Changing a nanobody against an ABM domain-containing protein from Actinomycetes

Target sequence: MPYFVEFVHYRTDLPEDRLVALRSAAILAVRDAHPDLLSVPALSRGEDGSWTDVWIYRTQEAAEKANAGAGDIPEFTAFAGALSGVEITAGHMPESAVSPL

Starting nanobody (VHH): QVQLQESGGGLVQAGGSLRLSCAAAGRTSSIFNMGWFRQAPGKEREFVGTMLWVYGSAYYADSVKGRFIISRDNAKNTVYLQMNSLKPEDTAVYYCAASRGYDYRSEDDYYWGQGTQVTVSS

In silico complex, binder last:
Amino acid sequence: MPYFVEFVHYRTDLPEDRLVALRSAAILAVRDAHPDLLSVPALSRGEDGSWTDVWIYRTQEAAEKANAGAGDIPEFTAFAGALSGVEITAGHMPESAVSPL
Amino acid sequence: QVQLQESGGGLVQAGGSLRLSCAAAGRTSSIFNMGWFRQAPGKEREFVGTMLWVYGSAYYADSVKGRFIISRDNAKNTVYLQMNSLKPEDTAVYYCAASRGYDYRSEDDYYWGQGTQVTVSS
């Protein structure tokens, strides 16, 4: 089955180091609760100052379960609360499309 | 399958406030965003605002920004629309809408409530 990838676009008033710290805590807590969160391999800043954040799940169903439960994870809500203008696009990634980084 | 039930509509004077509620039932884990559209007589249904459920972020049409506030109660799977500084132009049937799609402005992937009438008298 293909992996499911969410591209999360957002802005924040936080300094980069603070954003990364909140994000790292959120990733660990979400993966502990939802082991089918497989990888969160990239966080990039665009020219307009917005961020693109890449979250990879084993399946679309796994992403739906994690999204439904995210409001109960304190580290995630602390991270999410620092964000504005959040938009998500998503797609399916062939399993063979994985590359080293 | 998601079922949506609106409540809280009514008649209010211009400058007044109303609060709408919408409760979701069924397969609510598939909801990506939940919010509101409205339709005035003889007009196309228009986006009012939505909340991206996982992040708790709210988005608004320009015509209501600063006057309307979306909030939620996660335990009840309920979204609220607080409508302040109401104008006669806000008169419409307000529909709760829940989407499984990622484009919250597209109507193609929405579940819809039956609507609740809001009337603003001058």
């Amino acid at each position: 089955m293909p992996y499911f990838v969410e591209f999360v676009h957002y802005r924040t008033d936080l300094p980069e180091d603070r954003l990364v710290a909140l994000r790292s805590a959120a990733i660990l807590a979400v993966r502990d609760a939802h082991p089918d969160l497989l990888s969160v391999p990239a966080l990039s800043r665009g020219e307009d100052g917005s961020w693109t954040d890449v979250w990879i799940y084993r399946t679309q169903e796994a992403a739906e379960k994690a999204n439904a439960g995210a409001g109960d994870i304190p580290e995630f809500t602390a991270f999410a609360g620092a964000l504005s203008g959040v938009e998500i696009t998503a797609g399916h990634m062939p399993e063979s499309a994985v590359s080293p980084l | 399958q998601v079922q949506l039930q609106e409540s809280g509509g009514g008649l209010v004077q211009a400058g007044g406030s109303l609060r709408l509620s919408c409760a979701a039932a069924g397969r609510t884990s598939s909801i990506f965003n939940m919010g509101w559209f409205r339709q005035a007589p003889g007009k196309e249904r228009e986006f009012v605002g939505t909340m991206l459920w996982v992040y708790g972020s709210a988005y608004y049409a320009d015509s209501v920004k600063g006057r309307f506030i979306i909030s939620r109660d996660n335990a009840k799977n309920t979204v609220y629309l607080q409508m302040n500084s109401l104008k006669p132009e806000d008169t419409a049937v307000y529909y709760c809408a829940a989407s499984r799609g990622y484009d919250y402005r597209s109507e193609d992937d929405y579940y819809w409530g039956q609507g609740t009438q809001v009337t603003v008298s001058s």

The site combined target strand residues (E6, V8, E87, I88, A90), loop residues (L83, G85, V86) and helical residues (E64, N67, A68, A70, F76, F79, A80). Numbering runs sequentially along each chain, without an antibody scheme. All structures and binding outcomes here were computed, not measured.

At the start, the nanobody's CDR2 made most of the contacts. Its Y55 lay against target V8, F76, A80, L83, V86 and I88, with L52, V54, S57 and Y59 around it. F32 in CDR1 and Y102 in CDR3 both reached target I88. Every change below was made in the nanobody, on the best design so far, which I call the parent.

In trial 1, with F32R + S57G, predicted binding got much worse. In the parent, F32 in CDR1 had rested on target I88, and S57 in CDR2 on target V86. The variant had no reliable placement, so its contacts could not be read. A charge beside a hydrophobic residue or a more flexible CDR2 could have been responsible.

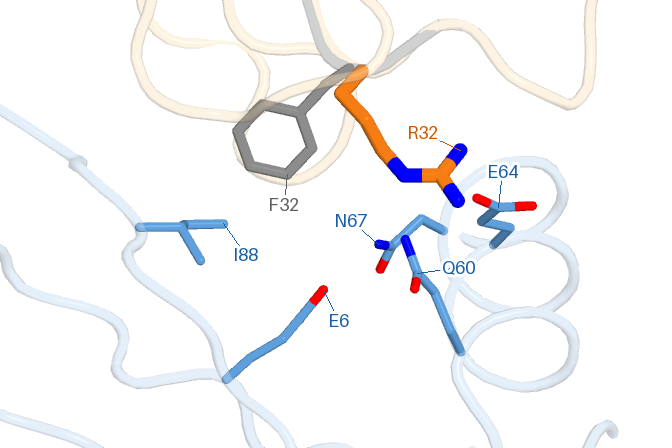
F32R overlaid on the parent's pose near target E6, N67 and I88, with the old side chain gray, the new one orange and target residues blue. In every panel, a dashed line is a polar contact in that particular model; the text follows the consensus of the predictions, so the two can differ.

Trial 2, S29T + Y102L, was strongly unfavorable for predicted binding. S29 in CDR1 had only grazed target E64 and A68, whereas Y102 had packed against target F4, I88 and A90 and hydrogen-bonded to E6. No convincing complex emerged. Leucine is hydrophobic but cannot make that bond, which makes it the likelier suspect.

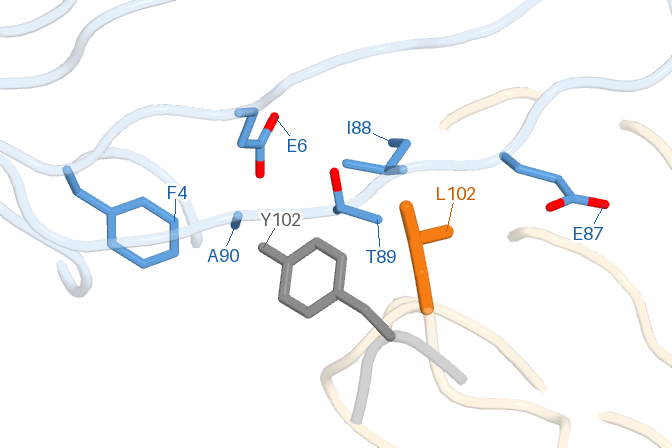
Y102L overlaid on the parent's pose, with target F4, E6, I88 and A90.

The S29N + L52G changes in trial 3 hurt modelled binding badly. Beside the marginal S29 contact, they affected a CDR2 leucine that had covered target V86 and I88. The variant's position was uncertain, but glycine would plausibly leave that nonpolar surface bare.

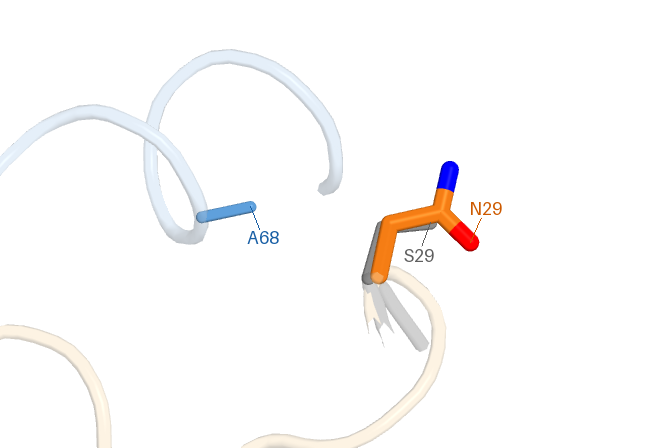
S29N overlaid on the parent's pose, beside target A68.

When it came to trial 4, S29G + Y102G, expected binding fell sharply. Again there was no dependable pose. Glycine at 102 offered neither a ring for target I88 and A90 nor a hydroxyl for E6, and both glycines may have loosened their loops.

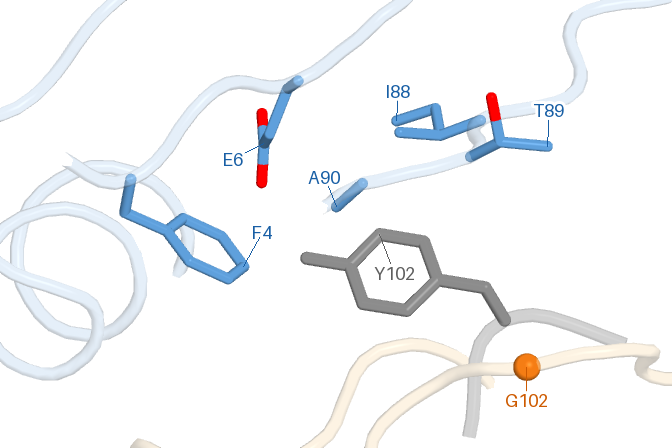
Y102G overlaid on the parent's pose, with target F4, E6, I88 and A90.

Trial 5, F32T + R100E + Y104R, was favorable for predicted binding and became the parent. The smaller T32 gave up the contact with target I88, and position 100 in CDR3 had no consistent contact before or after. Nearby Y104 had made none either, but R104 formed a salt bridge with target E87. A long, positive side chain suits that carboxylate, so this is the most natural explanation, although the three changes were not separated.

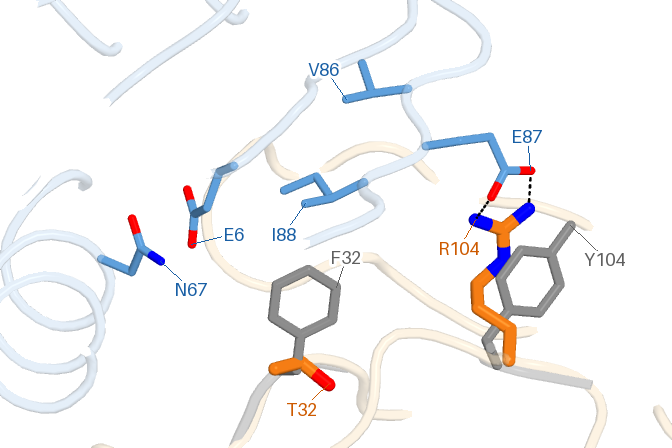
F32T and Y104R, with target E6, N67, V86, E87 and I88.

The Y59R + S106N changes in trial 6 helped computed binding and were also carried forward. Y59 in CDR2 had originally hydrogen-bonded to the backbone of target V86, but had no stable contact in the current parent. R59 lay against target E87 and formed a second salt bridge to it, while the nanobody's L52 also began to pack on E87. Position 106 in CDR3 made no lasting contact either way. The gain probably came from approaching one acidic residue with arginines from two loops.

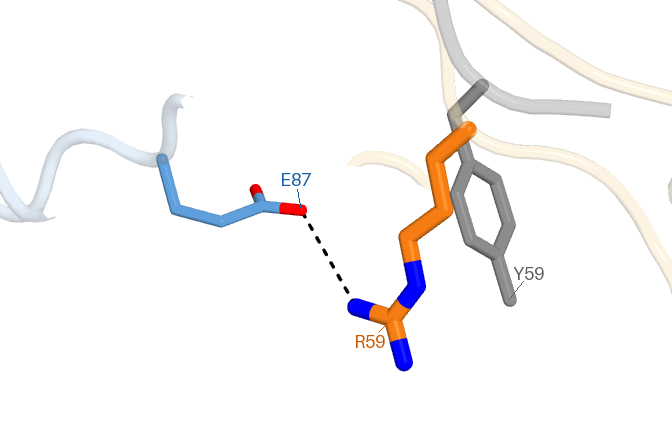
Y59R beside target E87.

With S30D + L52M in trial 7, predicted binding got far worse. Position 30 in CDR1 traded a faint touch on target E64 for one on A68. L52 had contacted target V86, E87 and I88, but M52 kept only I88, and both arginine salt bridges disappeared. New contacts, from T32 to target N67 and A68 and from Y102 to target F4, did not compensate. This suggests that the nanobody shifted, perhaps because flexible methionine fitted the surface less well than branched leucine.

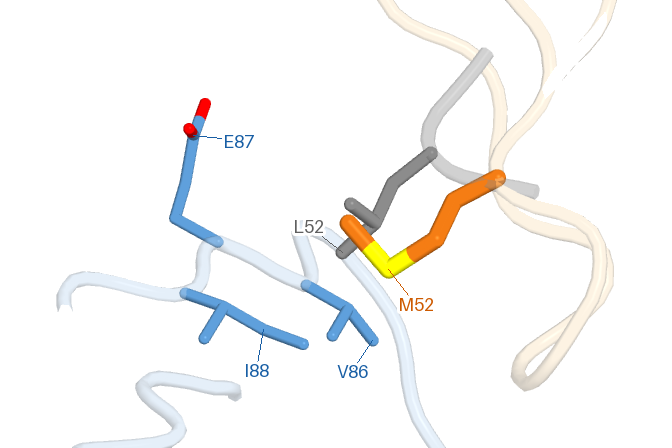
L52M, with target V86, E87 and I88.

Trial 8, S30G + Y102H, was highly unfavorable for modelled binding. Position 30 again moved its light contact from target E64 to A68. In this parent, Y102 hydrogen-bonded to target E6 and N67 and packed on I88 and A90. H102 kept the E6 bond and rested against N67, but lost both hydrophobic contacts, and L52 came off target E87. The smaller, more polar ring apparently did only part of tyrosine's job.

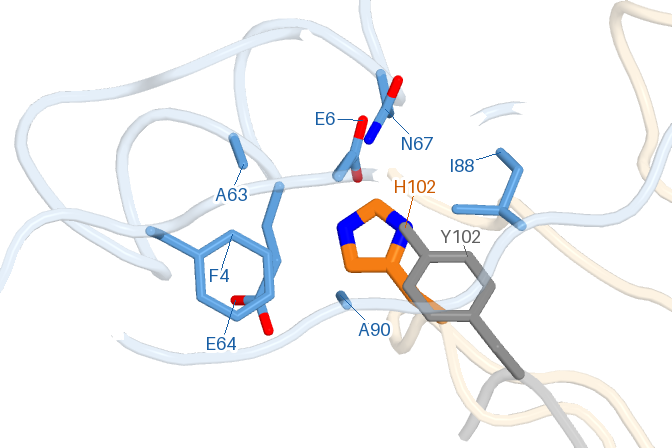
Y102H, with target E6, N67, I88 and A90.

The S57T + Y102W changes in trial 9 hurt predicted binding severely. S57 had been hydrogen-bonding to the backbone of target V86 as well as packing on it. With no trustworthy pose, I can only infer that threonine's extra methyl crowded that spot, or that tryptophan was too bulky and lacked the hydroxyl for target E6 and N67.

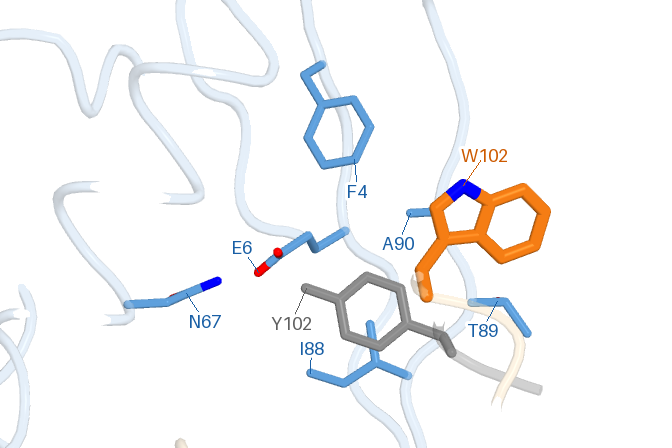
Y102W overlaid on the parent's pose, with target E6, N67, I88 and A90.

As for trial 10, S57M + R59K, expected binding dropped steeply, and the complex could not be placed with confidence. Methionine had no hydroxyl to offer the backbone of target V86. Lysine kept the charge facing target E87, but is shorter than arginine and lacks its flat, multi-donor head. Either loss could have mattered.

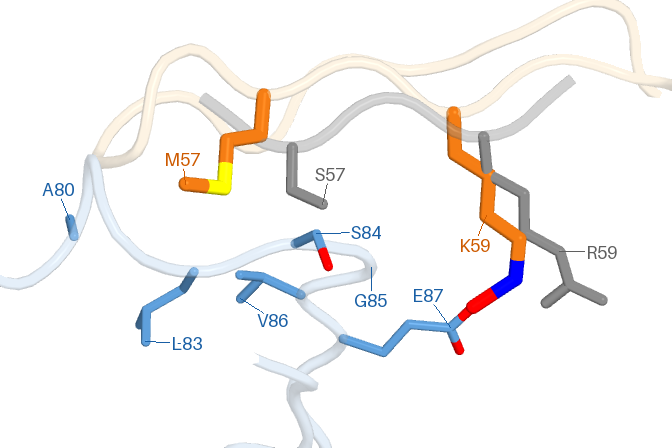
S57M and R59K, with target L83, G85, V86 and E87.

Trial 11, S30R + Y55L + Y102W, was very unfavorable for computed binding. S30 had barely reached target E64, but the two tyrosines had been extensively engaged. Leucine at 55 probably could not span the hydrophobic patch around target F76, L83 and V86. With Y102 also replaced and no credible pose, however, the loss cannot be assigned to one position.

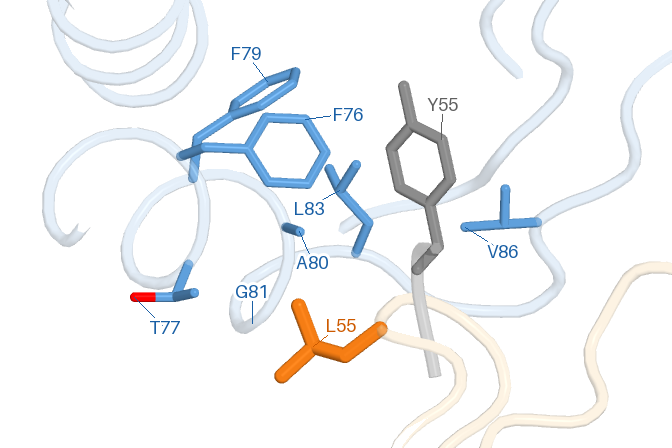
Y55L, with target F76, A80, L83 and V86.

The S57R + R104H changes in trial 12 did major harm to predicted binding. R57 still packed on target V86, but its hydrogen bond went to the backbone of L83 instead. R104 had bonded to the V86 backbone as well as bridging to target E87, whereas H104 made no persistent contact. L52 also lost its E87 contact. Histidine, shorter and mostly uncharged, was probably a poor stand-in for arginine.

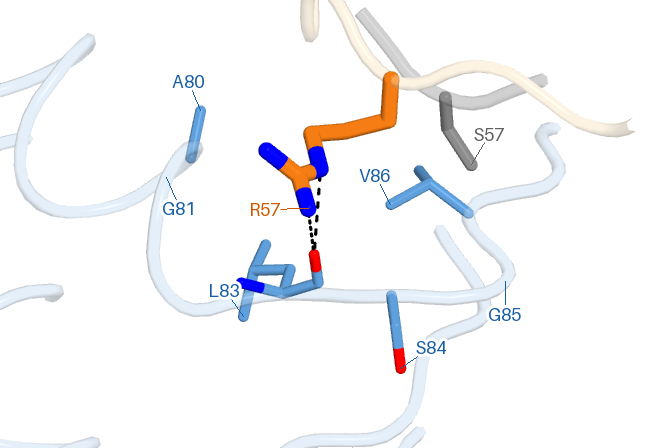
S57R, with target L83, G85 and V86.

When it came to S29K + V54I in trial 13, modelled binding got much worse. K29 packed on target A68, where serine had only brushed A68 and E64. In CDR2, I54 kept valine's contacts with target N67 and F76 and added A70. These contacts do not explain the loss, and they show that touching more of the target need not improve a prediction.

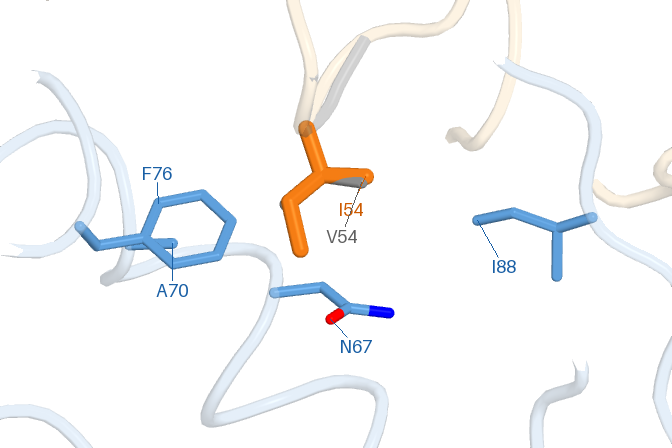
V54I, with target N67, A70, F76 and I88.

Trial 14, R59Y + R104Y, was strongly unfavorable for predicted binding. Restoring both original tyrosines removed the two positive charges paired with target E87, and no reliable pose remained. This was the most direct evidence that the arginines mattered, at least as a pair.

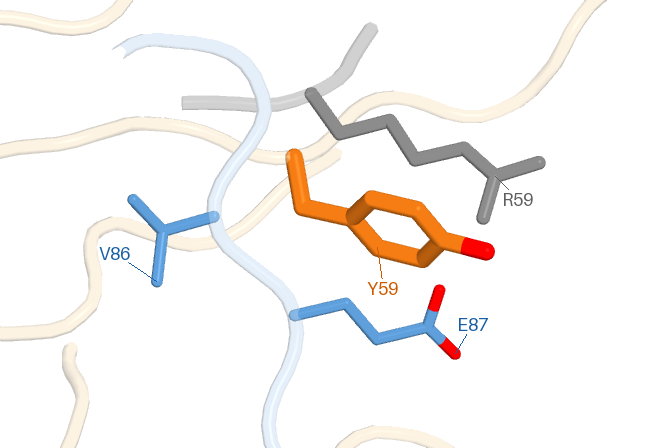
R59Y, with target V86 and E87.

The Y102E + R104Q changes in trial 15 hurt expected binding greatly. The variant's placement was unresolved, but both changes looked chemically mismatched. Glutamate put a negative charge where tyrosine had bonded to acidic target E6, and glutamine could hydrogen-bond but could not form a salt bridge with target E87.

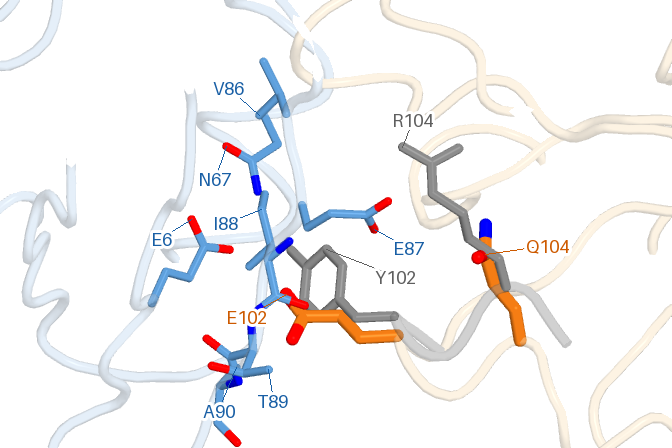
Y102E and R104Q overlaid on the parent's pose, with target E6, N67, V86, E87 and I88.

With R59Y + Y102T in trial 16, computed binding again fell a long way, without a convincing pose. One partner of target E87 was gone. Threonine kept a hydroxyl at 102, but on a side chain probably too short to reach target E6 while covering I88 and A90.

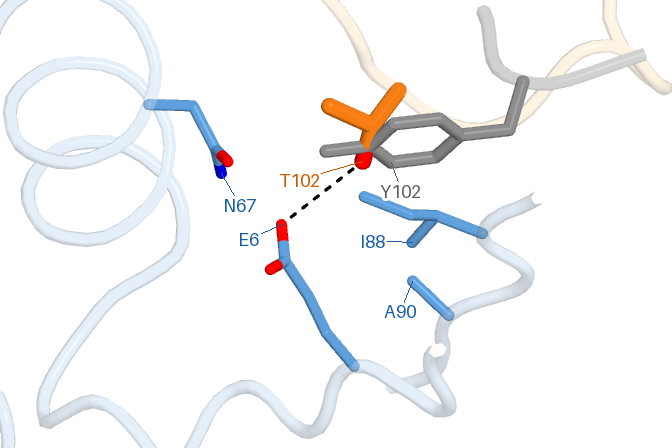
Y102T, with target E6, N67, I88 and A90.

Trial 17, S57D + R59T + R104G, was heavily unfavorable for predicted binding and gave no dependable complex. It removed both arginines that had paired with target E87 and put an acid in place of the serine against V86. Lost attraction, perhaps with added repulsion, would account for the result.

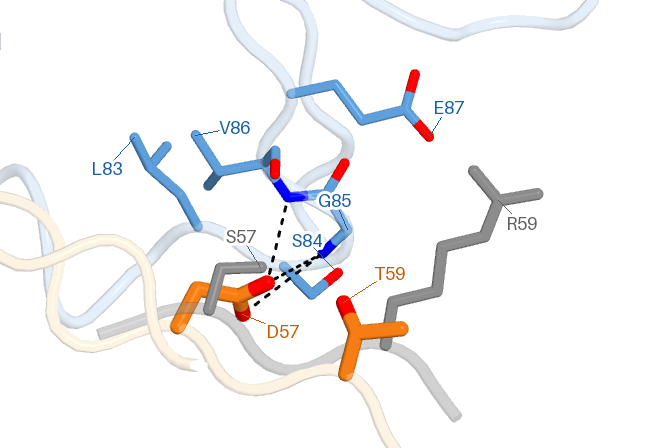
S57D and R59T, with target G85, V86 and E87.

The S30G + M34R changes in trial 18, both in CDR1, helped modelled binding and gave a new parent. G30 only skimmed target E64, as serine had, and position 34 made no consistent contact before or after. Elsewhere, R59 gained packing against target G85. The effect may have been indirect, through loop shape, but the contacts do not settle it. Since S30G was tolerated here, Y102H looks the likelier cause of the loss in trial 8.

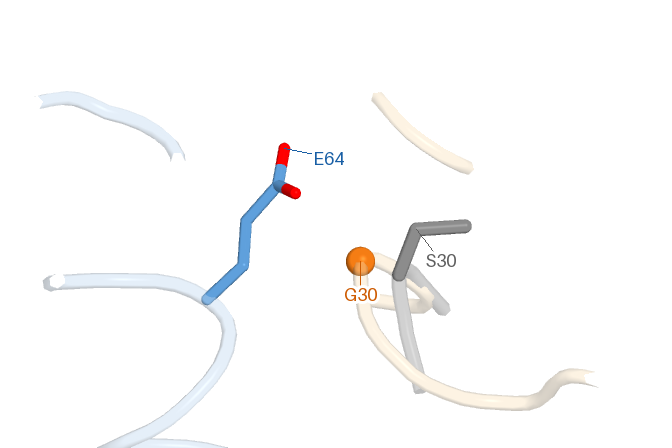
S30G beside target E64.

Finally, with N33L + D109K in trial 19, predicted binding got worse, so the parent stayed. Neither position 33 in CDR1 nor position 109 in CDR3 held a contact with the target in either design, yet R59 lost its packing on target E87. Changes away from the interface may have disturbed how the loops were supported.

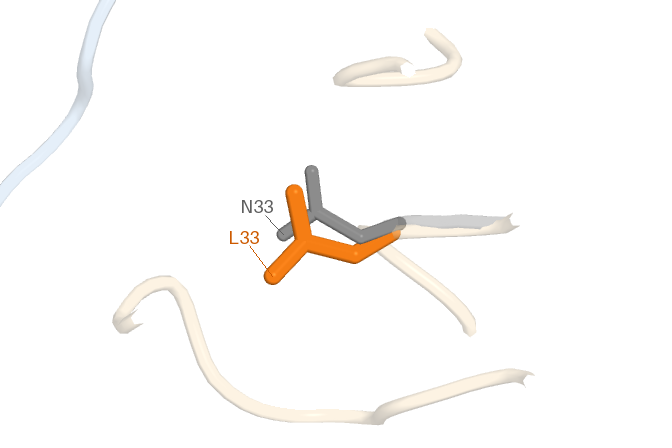
N33L, with no target residue close enough to be drawn.

The best design was therefore the one from trial 18, carrying S30G + F32T + M34R + Y59R + R100E + Y104R + S106N. It had a confidently modelled interface and was predicted to bind far better than the starting nanobody.

Final sequence: QVQLQESGGGLVQAGGSLRLSCAAAGRTSGITNRGWFRQAPGKEREFVGTMLWVYGSARYADSVKGRFIISRDNAKNTVYLQMNSLKPEDTAVYYCAASEGYDRRNEDDYYWGQGTQVTVSS

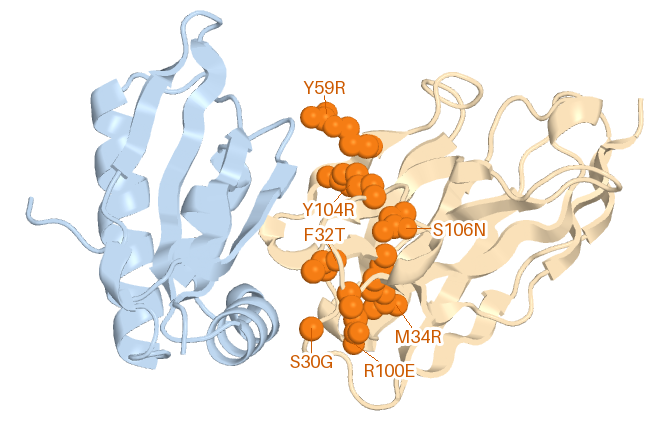
The whole final complex, with the target pale blue, the nanobody pale orange and side chains that differ from the start as orange spheres.

For this target, the predictions favored hydrophobic coverage with well-placed polar contacts beside it. In the nanobody's CDR2, that meant a large aromatic, Y55, across target V8, F76, A80, L83, V86 and I88, flanked by compact, branched side chains: L52 on target V86, E87 and I88, and V54 on N67 and F76. Small, polar S57 bonded to the target's V86 backbone. In CDR3, tyrosine suited position 102, where it both covered target I88 and A90 and hydrogen-bonded to E6 and N67.

They also favored arginines at nanobody positions 59 and 104, which shared target E87 and bonded to the backbones of G85 and V86, respectively. CDR1 needed little direct contact. The things to avoid, on these predictions, were removing either arginine, adding acids near target E6 or E87, and changing the size of the side chains at 52, 54, 55, 57 or 102, even conservatively. Every trial combined changes, so this overall pattern is better supported than the verdict on any single substitution.